The target is an RNA polymerase sigma factor from Lentisphaerota.

Target sequence: MQESTTVETFLKERTPEAFSPVIDEHVGMLRNFVYRIVLNEHDTDDIVQEAFITAYNKADSFKGKSKFSTWLCRIACNRSFTMIRDGKKTTVTDGEDCPEMRDASTSNTPDKPMIIKETQSRVMTAVSGLPEHLRAAITLVAIDEKEPDEAAYILGCPKATLYWRIHKARKILEKELGDLI

Starting minibinder: MLTKREEKTIKYQLNSVIGYLPVLEPKDSEPYRIARKYLKKFEKADSIEKKRKIFEKAIRKLEKLLKQ

Folding the sequences together gives this model.
């Protein structure tokens, strides 16, 4: 599997100095990918940071069966789903005095749309209504141009499940947006 | 003016709209190829003003393609 010089240097040296360029090379792609799943700027920053820390600490686990960027996306995707799942659990906790309740309730919720045009707002509203695994599937294949095998690996599912998720996502979005796009 | 957080959120939202607008089209179709082209330009732009201009061009072109 071919890798950039930056990634190859890090995999050989395993130092923080060698990892910094790896971060610079991947951070833009990873932020956009994560945001499309969690739809929250604050959560995106947290997940991306945690994904790079995990990748650094678990570099020995990377066996080169995939590109490093693909393995990184898998880490970030798993963190994204965990955060969404855990956010649902924390938002169900009531009856306690929580001065941090405001902060917890804004975590794992989609950002308020700042786009003023109605068409754009409707697209983002429909996307935000997708189950996260469906949203991740269409993001990987349609937007990020991942091959089906690669996307299935990132999602941690069989290819048949990937195709089902894409189909289901498109059916939901067609119902919500078919008159618009 | 916009805070740093608001600016980041707008950039993410505009990026996501470009990417998702052709979502109902066949995979590897022209609308998807155009969206990916503009997402690349969007990422390279170094200011919110340039990103908005790229966004507007992208949406105009995509909406034309999706109408037919």
């Amino acid at each position: 599997m071919q890798e950039s010089t930056t990634v190859e240097t890090f995999l050989k040296e395993r130092t923080p100095e060698a990892f910094s360029p790896v971060i610079d090379e991947h951070v833009g792609m990873l932020r956009n990918f994560v945001y499309r799943i969690v739809l929250n700027e604050h959560d995106t920053d947290d997940i991306v940071q945690e994904a790079f820390i995990t990748a650094y600490n678990k570099a020995d686990s990377f066996k080169g069966k995939s590109k490093f960027s693909t393995w990184l996306c898998r880490i970030a995707c798993n963190r994204s789903f965990t955060m969404i799942r855990d956010g649902k659990k924390t938002t169900v906790t009531d009856g306690e005095d929580c001065p941090e309740m405001r902060d917890a309730s804004t975590s794992n919720t989609p950002d308020k749309p700042m786009i003023i045009k109605e068409t754009q707002s409707r697209v983002m509203t429909a996307v935000s209504g997708l189950p996260e695994h469906l949203r991740a599937a269409i993001t990987l294949v349609a937007i990020d141009e991942k091959e089906p095998d690669e996307a299935a690996y990132i999602l941690g599912c069989p290819k048949a499940t990937l195709y089902w998720r894409i189909h289901k996502a498109r059916k939901i979005l067609e119902k919500e947006l078919g008159d618009l796009i | 003016m916009l805070t740093k957080r608001e600016e980041k959120t707008i950039k993410y939202q505009l990026n996501s709209v470009i990417g998702y607008l052709p979502v109902l089209e066949p995979k590897d179709s022209e609308p998807y190829r155009i969206a990916r082209k503009y997402l690349k330009k969007f990422e390279k732009a170094d200011s919110i003003e340039k990103k908005r201009k790229i966004f507007e061009k992208a949406i105009r072109k995509l909406e034309k393609l999706l109408k037919q």

Every structure and binding outcome here is a computed prediction, with no laboratory measurement behind it.

In the binder, V17 rests against target Q120 and M124, and F55 against Q120. Is V17T with F55Y a favourable change?

Result: No, it is predicted to be highly unfavourable, and no reliable complex emerges. Both replacements add a hydroxyl, which may be costly to bury.

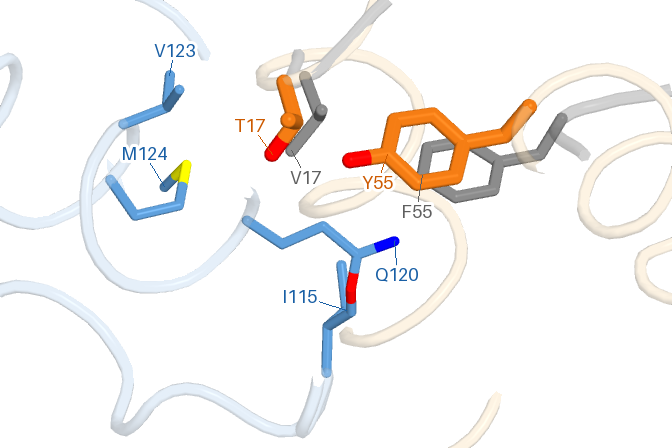
V17T and F55Y near target Q120 and M124, with old side chains gray, new ones orange and target residues blue. Throughout, dashed lines are the polar contacts of just the one model drawn; the text counts only contacts that most of the models share.

Is V17T alone, beside target Q120 and M124, a gain, a loss or neutral?

Result: A predicted loss. T17 touches target V123 and M124, a greasy patch that probably prefers valine. The milder setback suggests that F55Y adds harm in the previous candidate.

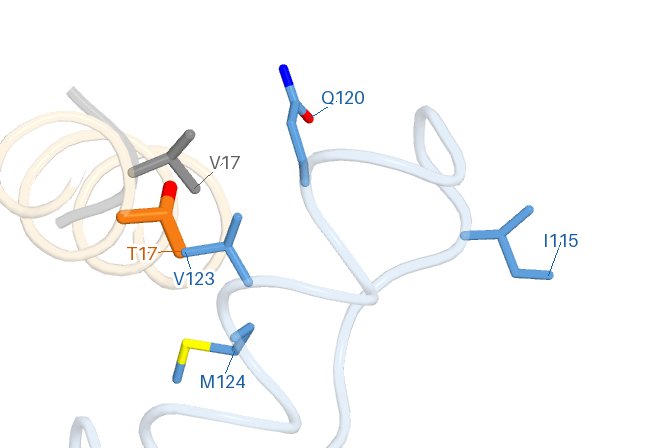
V17T beside target Q120, V123 and M124.

Binder Q13 packs against target Y35 and P113 to I115, and hydrogen-bonds to the backbone of K112 and M114. Binder E43 hydrogen-bonds to target N32. Do Q13D and E43R together favour complex formation?

Result: They strongly disfavour it in the model, leaving no dependable pose. Aspartate is shorter and lacks glutamine's hydrogen-bond donor, though the charge reversal at 43 could also be responsible.

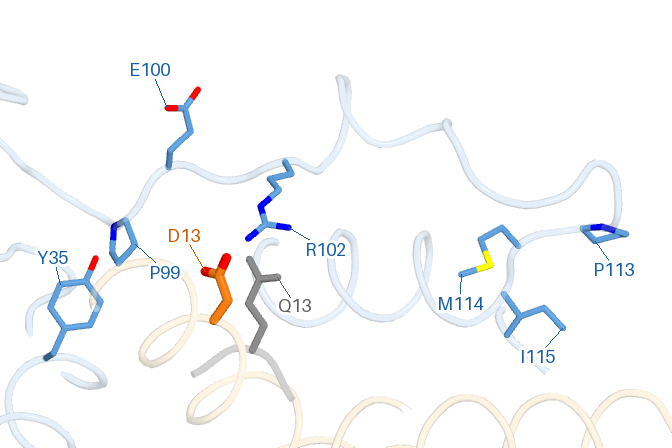
Q13D near target Y35, P113, M114 and I115.

Binder Y20 touches target R36, V127 and I143 and hydrogen-bonds to T139, while Q13 holds the target's K112 to I115 loop. Will Q13Y with Y20I bind worse?

Result: Yes, far worse by prediction, with no credible arrangement. Two well-connected residues change at once, so neither can be singled out.

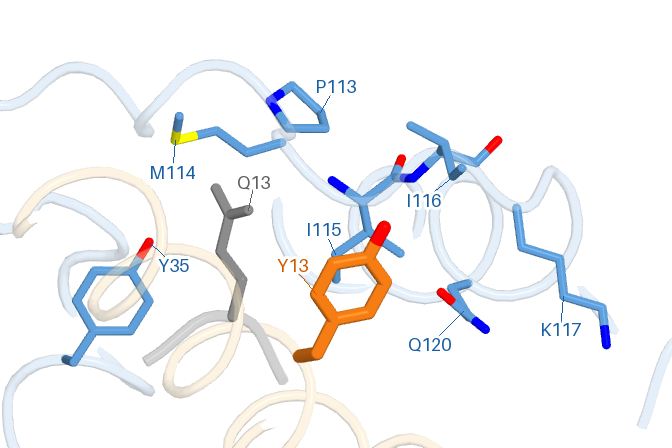
Q13Y, overlaid on the earlier pose, near target Y35, P113 and M114.

Binder E6 lies against target M114, and Y20 against V127 and I143. What does E6L with Y20Q do to binding?

Result: Predicted binding weakens greatly, and the placement is uncertain. Losing the ring at 20 is a plausible cause, but E6L is not tested separately.

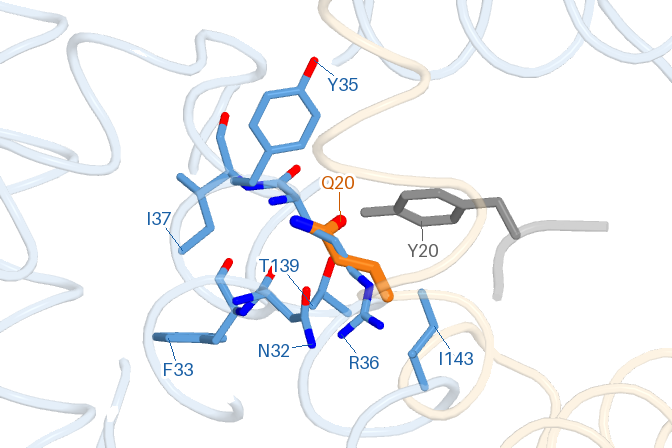
Y20Q, overlaid on the earlier pose, near target R36, T139 and I143.

Would V17F, enlarging the binder side chain that meets target Q120 and M124, be favourable?

Result: No, the prediction is very unfavourable and offers no trustworthy pose. Given threonine's showing too, this site seems to need something both compact and nonpolar.

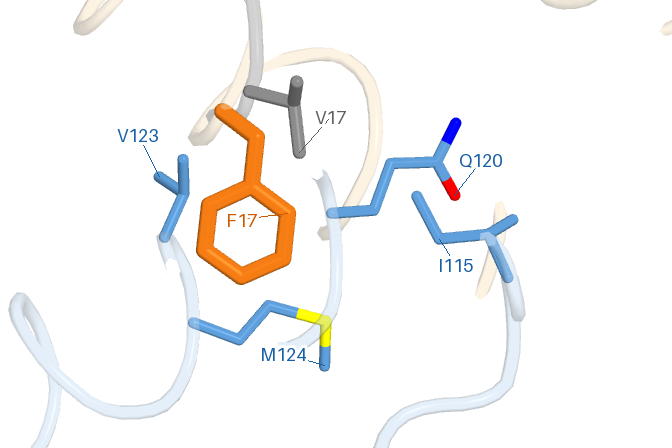
V17F beside target Q120, V123 and M124.

K27, in a binder loop, leans on target V141. Should K27W be labelled gain, loss or neutral?

Result: A large computed loss, without a settled complex. The bulky ring may disturb the loop, but that lone contact hardly explains so large an effect.

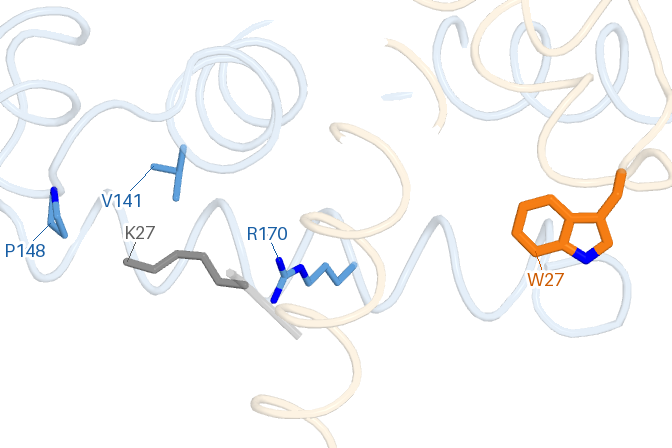
K27W, overlaid on the earlier pose, near target V141, P148 and R170.

Binder L21 touches target I181. Binder R36 forms a salt bridge with target E145 and a hydrogen bond to the A142 backbone. Is the complex favoured by L21H with R36K?

Result: It is heavily disfavoured, with no convincing modelled pose. Histidine brings polarity to a greasy contact and lysine offers fewer hydrogen bonds than arginine; either might matter.

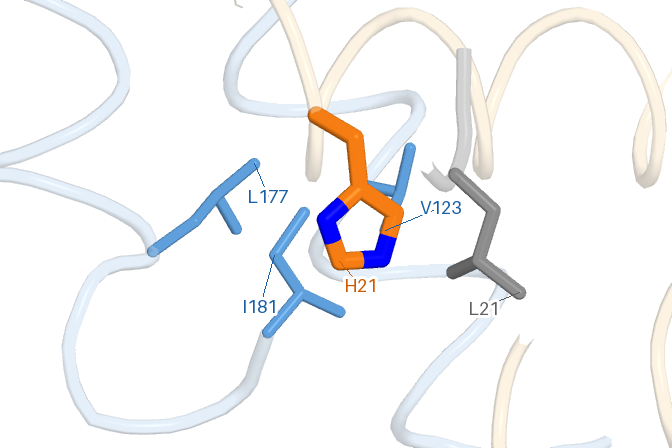
L21H, overlaid on the earlier pose, near target V123, L177 and I181.

Binder Y12 covers target R31, Y35 and E41, and Y20 reaches R36, V127 and I143. Is Y12S with Y20I going to bind worse?

Result: Yes, much worse in the prediction, which finds no firm placement. Removing both rings presumably gives up too much packing.

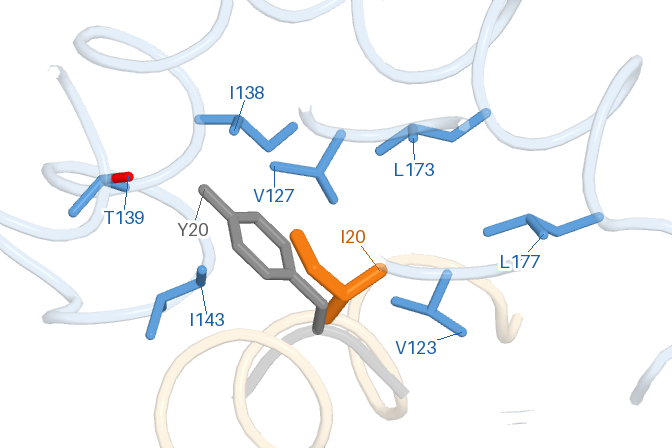
Y20I among target V127, I138, I143 and L173.

Binder S16 packs only against target M124. How does S16V affect binding?

Result: It strengthens predicted binding and becomes the running best. V16 keeps M124 and adds target Y35, R36 and L39, so its methyl groups probably fill space that serine leaves open. Binder Y20 loses its hydrogen bond to target T139 and now sits among V127, L130, I138, I143 and L173.

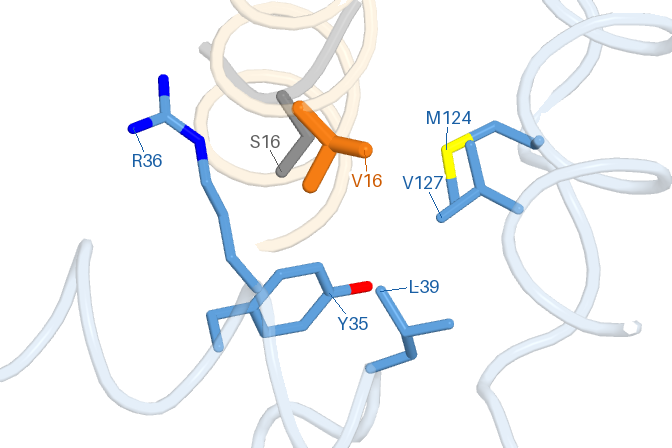
S16V between target Y35, R36, L39 and M124.

With V16 carried forward, binder Q13 touches target Y35, P113 and M124 and still bonds to the K112 and M114 backbone. Is Q13Y favourable here?

Result: No, it is predicted to be unfavourable. Y13 packs on target P113, I116 and M124 but makes neither hydrogen bond, and binder E6, T9 and I10 all leave M114. Glutamine's amide likely holds this target loop in place.

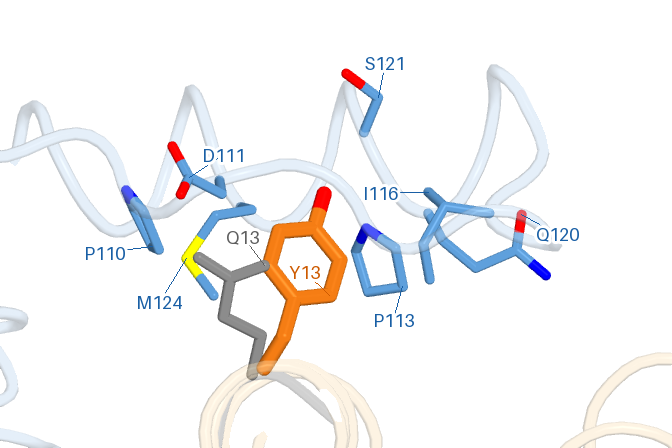
Q13Y near target P113, I116 and M124.

Binder Y20 fills the pocket around target V127 and I138, whereas R52 has no lasting target contact. Is Y20Q with R52M a gain, a loss or neutral?

Result: A large predicted loss, with no reliable pose. A polar amide in a greasy pocket is the likelier culprit, although R52M could affect the binder's fold.

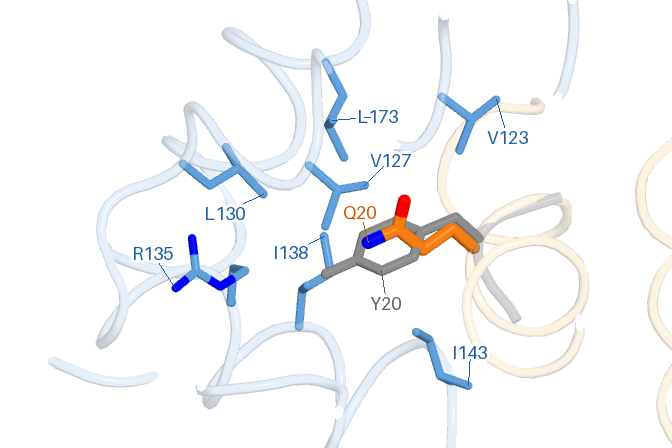
Y20Q, overlaid on the earlier pose, among target V127, L130, I138 and I143.

Binder K8 forms salt bridges with target E41 and D45 but lies near the positive R31. Binder T9 touches target D111 and M114. Do K8R and T9I together favour or disfavour the complex?

Result: They favour it in the model, and both join V16 in the running best. R8 keeps only the E41 bridge but is no longer close to R31, while I9 adds packing on E41. Less repulsion or better packing could explain the gain; the two cannot be separated.

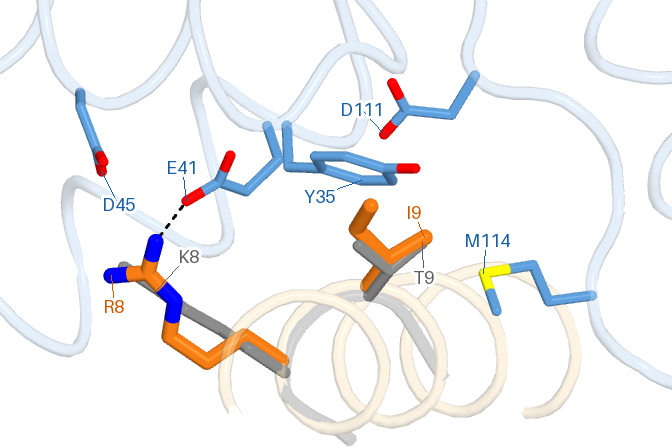
K8R and T9I near target E41, D45, D111 and M114.

Binder Y20 contacts target V127, L130, I138, I143 and L173. Will Y20V bind worse?

Result: Yes, it is expected to bind worse. V20 reaches only target V123. Valine is nonpolar but apparently too short for the pocket.

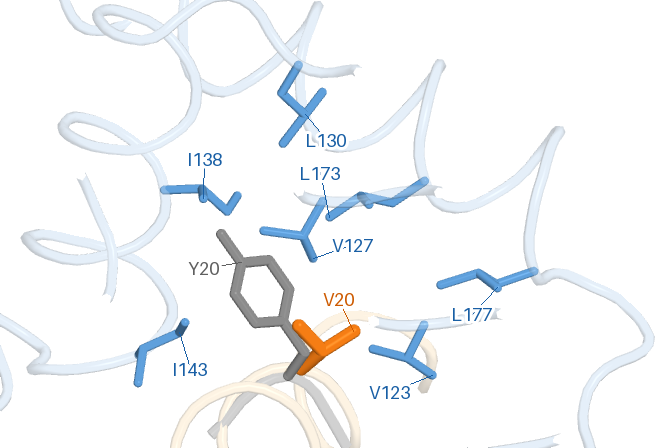
Y20V beside target V123, V127, I138 and L173.

Binder V17 meets target V123 and M124. Binder V23 packs on target I138 and A142, and its backbone hydrogen-bonds to R170. What does V17T with V23A do?

Result: It weakens computed binding. T17 keeps its neighbours, while A23 retains I138 and the hydrogen bond but loses A142. V17T already hurts alone in an earlier design, so alanine's share is unclear.

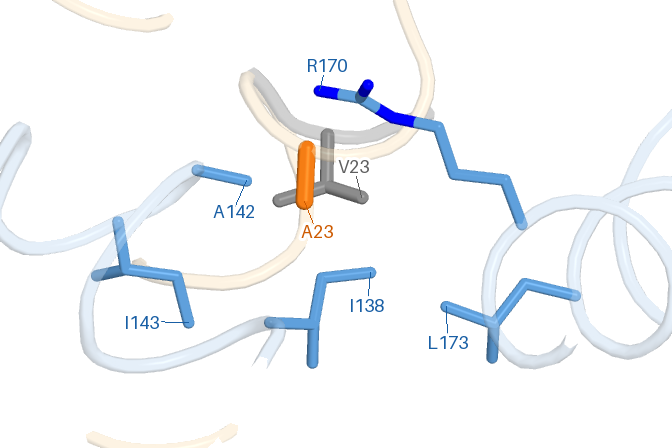
V23A near target I138, A142 and R170.

Binder E63 only grazes target T119, while Y20 occupies the pocket by V127 and I138. Is Y20V with E63L favourable?

Result: No, it is predicted to be very unfavourable. V20 again touches only target V123, and L63 finds I181. The drop exceeds that of Y20V alone, suggesting E63L adds a cost, which its new contact does not explain.

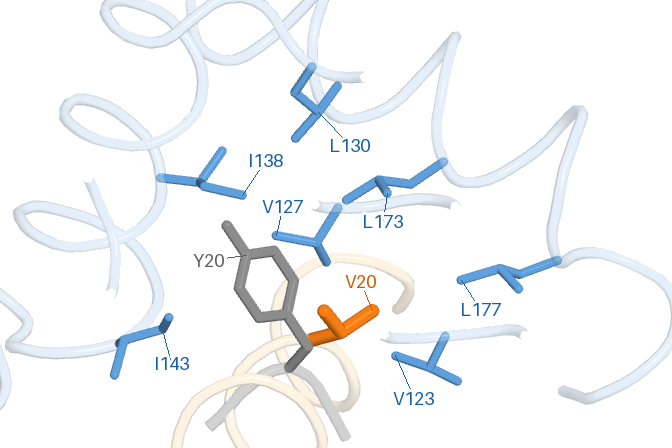
Y20V near target V123, L130, I143 and L173.

Binder Q13 bonds to the target's K112 and M114 backbone, and Y20 lies among V127, I138 and L173. Would you label Q13E with Y20R gain, loss or neutral?

Result: A severe predicted loss, with no dependable complex. Glutamate cannot donate hydrogen bonds as glutamine does, and arginine brings charge to a nonpolar pocket; both may contribute.

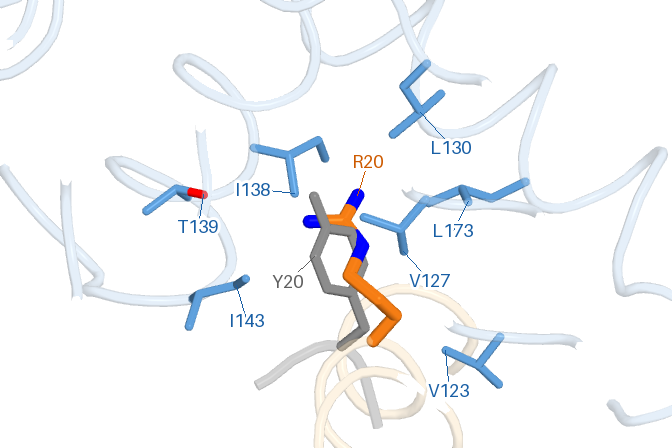
Y20R, overlaid on the earlier pose, among target V127, I138 and L173.

Binder Y12 lies across target R31, Y35 and E41. Is complex formation favoured by Y12K?

Result: It is disfavoured in the prediction. K12 keeps Y35 and E41 but loses R31. A flat, neutral ring probably suits this surface better than a flexible cation.

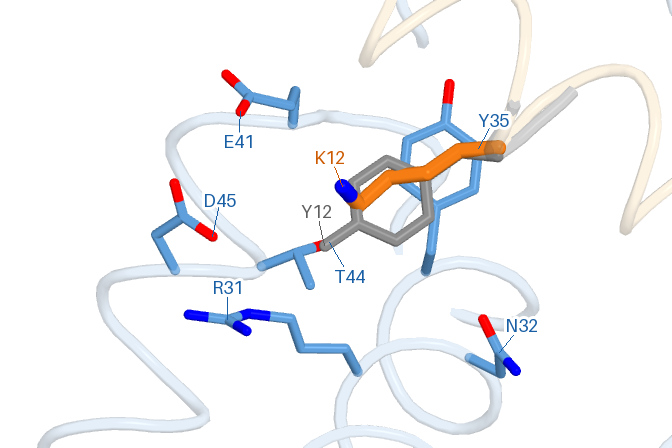
Y12K near target R31, Y35 and E41.

The best design overall carries S16V, K8R and T9I, and is predicted to bind far better than the start, in a confidently modelled complex.

Final sequence: MLTKREERIIKYQLNVVIGYLPVLEPKDSEPYRIARKYLKKFEKADSIEKKRKIFEKAIRKLEKLLKQ

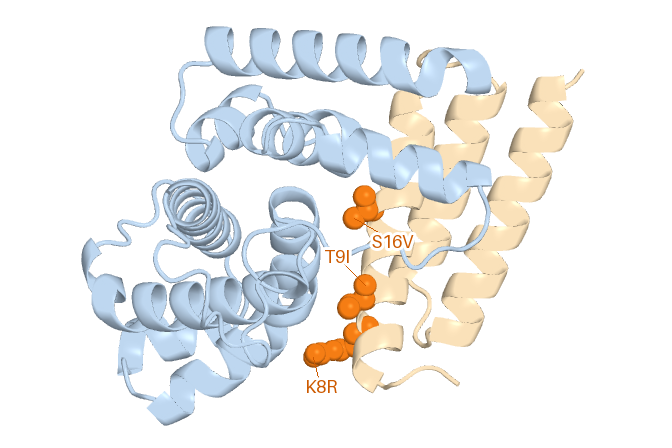
The final complex, with the target pale blue, the binder pale orange and the changed side chains as orange spheres.

The predictions favour a binder whose first helix carries most of the interface. They prefer compact nonpolar side chains at binder positions 16 and 17, against target Y35, L39, V123 and M124, and a large ring at 20 for the pocket lined by V127, L130, I138, I143 and L173. Glutamine at 13 suits the target's loop backbone, and tyrosine at 12 suits R31 and Y35. Arginine at 8 and isoleucine at 9 are favoured as a pair near target E41 and M114. Binder V23 and R36 look worth keeping, though each is only replaced in combination.

The predictions argue against polarity or bulk at 17, shrinking 20, tyrosine at 13, lysine at 12 and tryptophan at 27. Acidic residues at 13 and polar ones at 20 also fare badly, on the weaker evidence of paired replacements.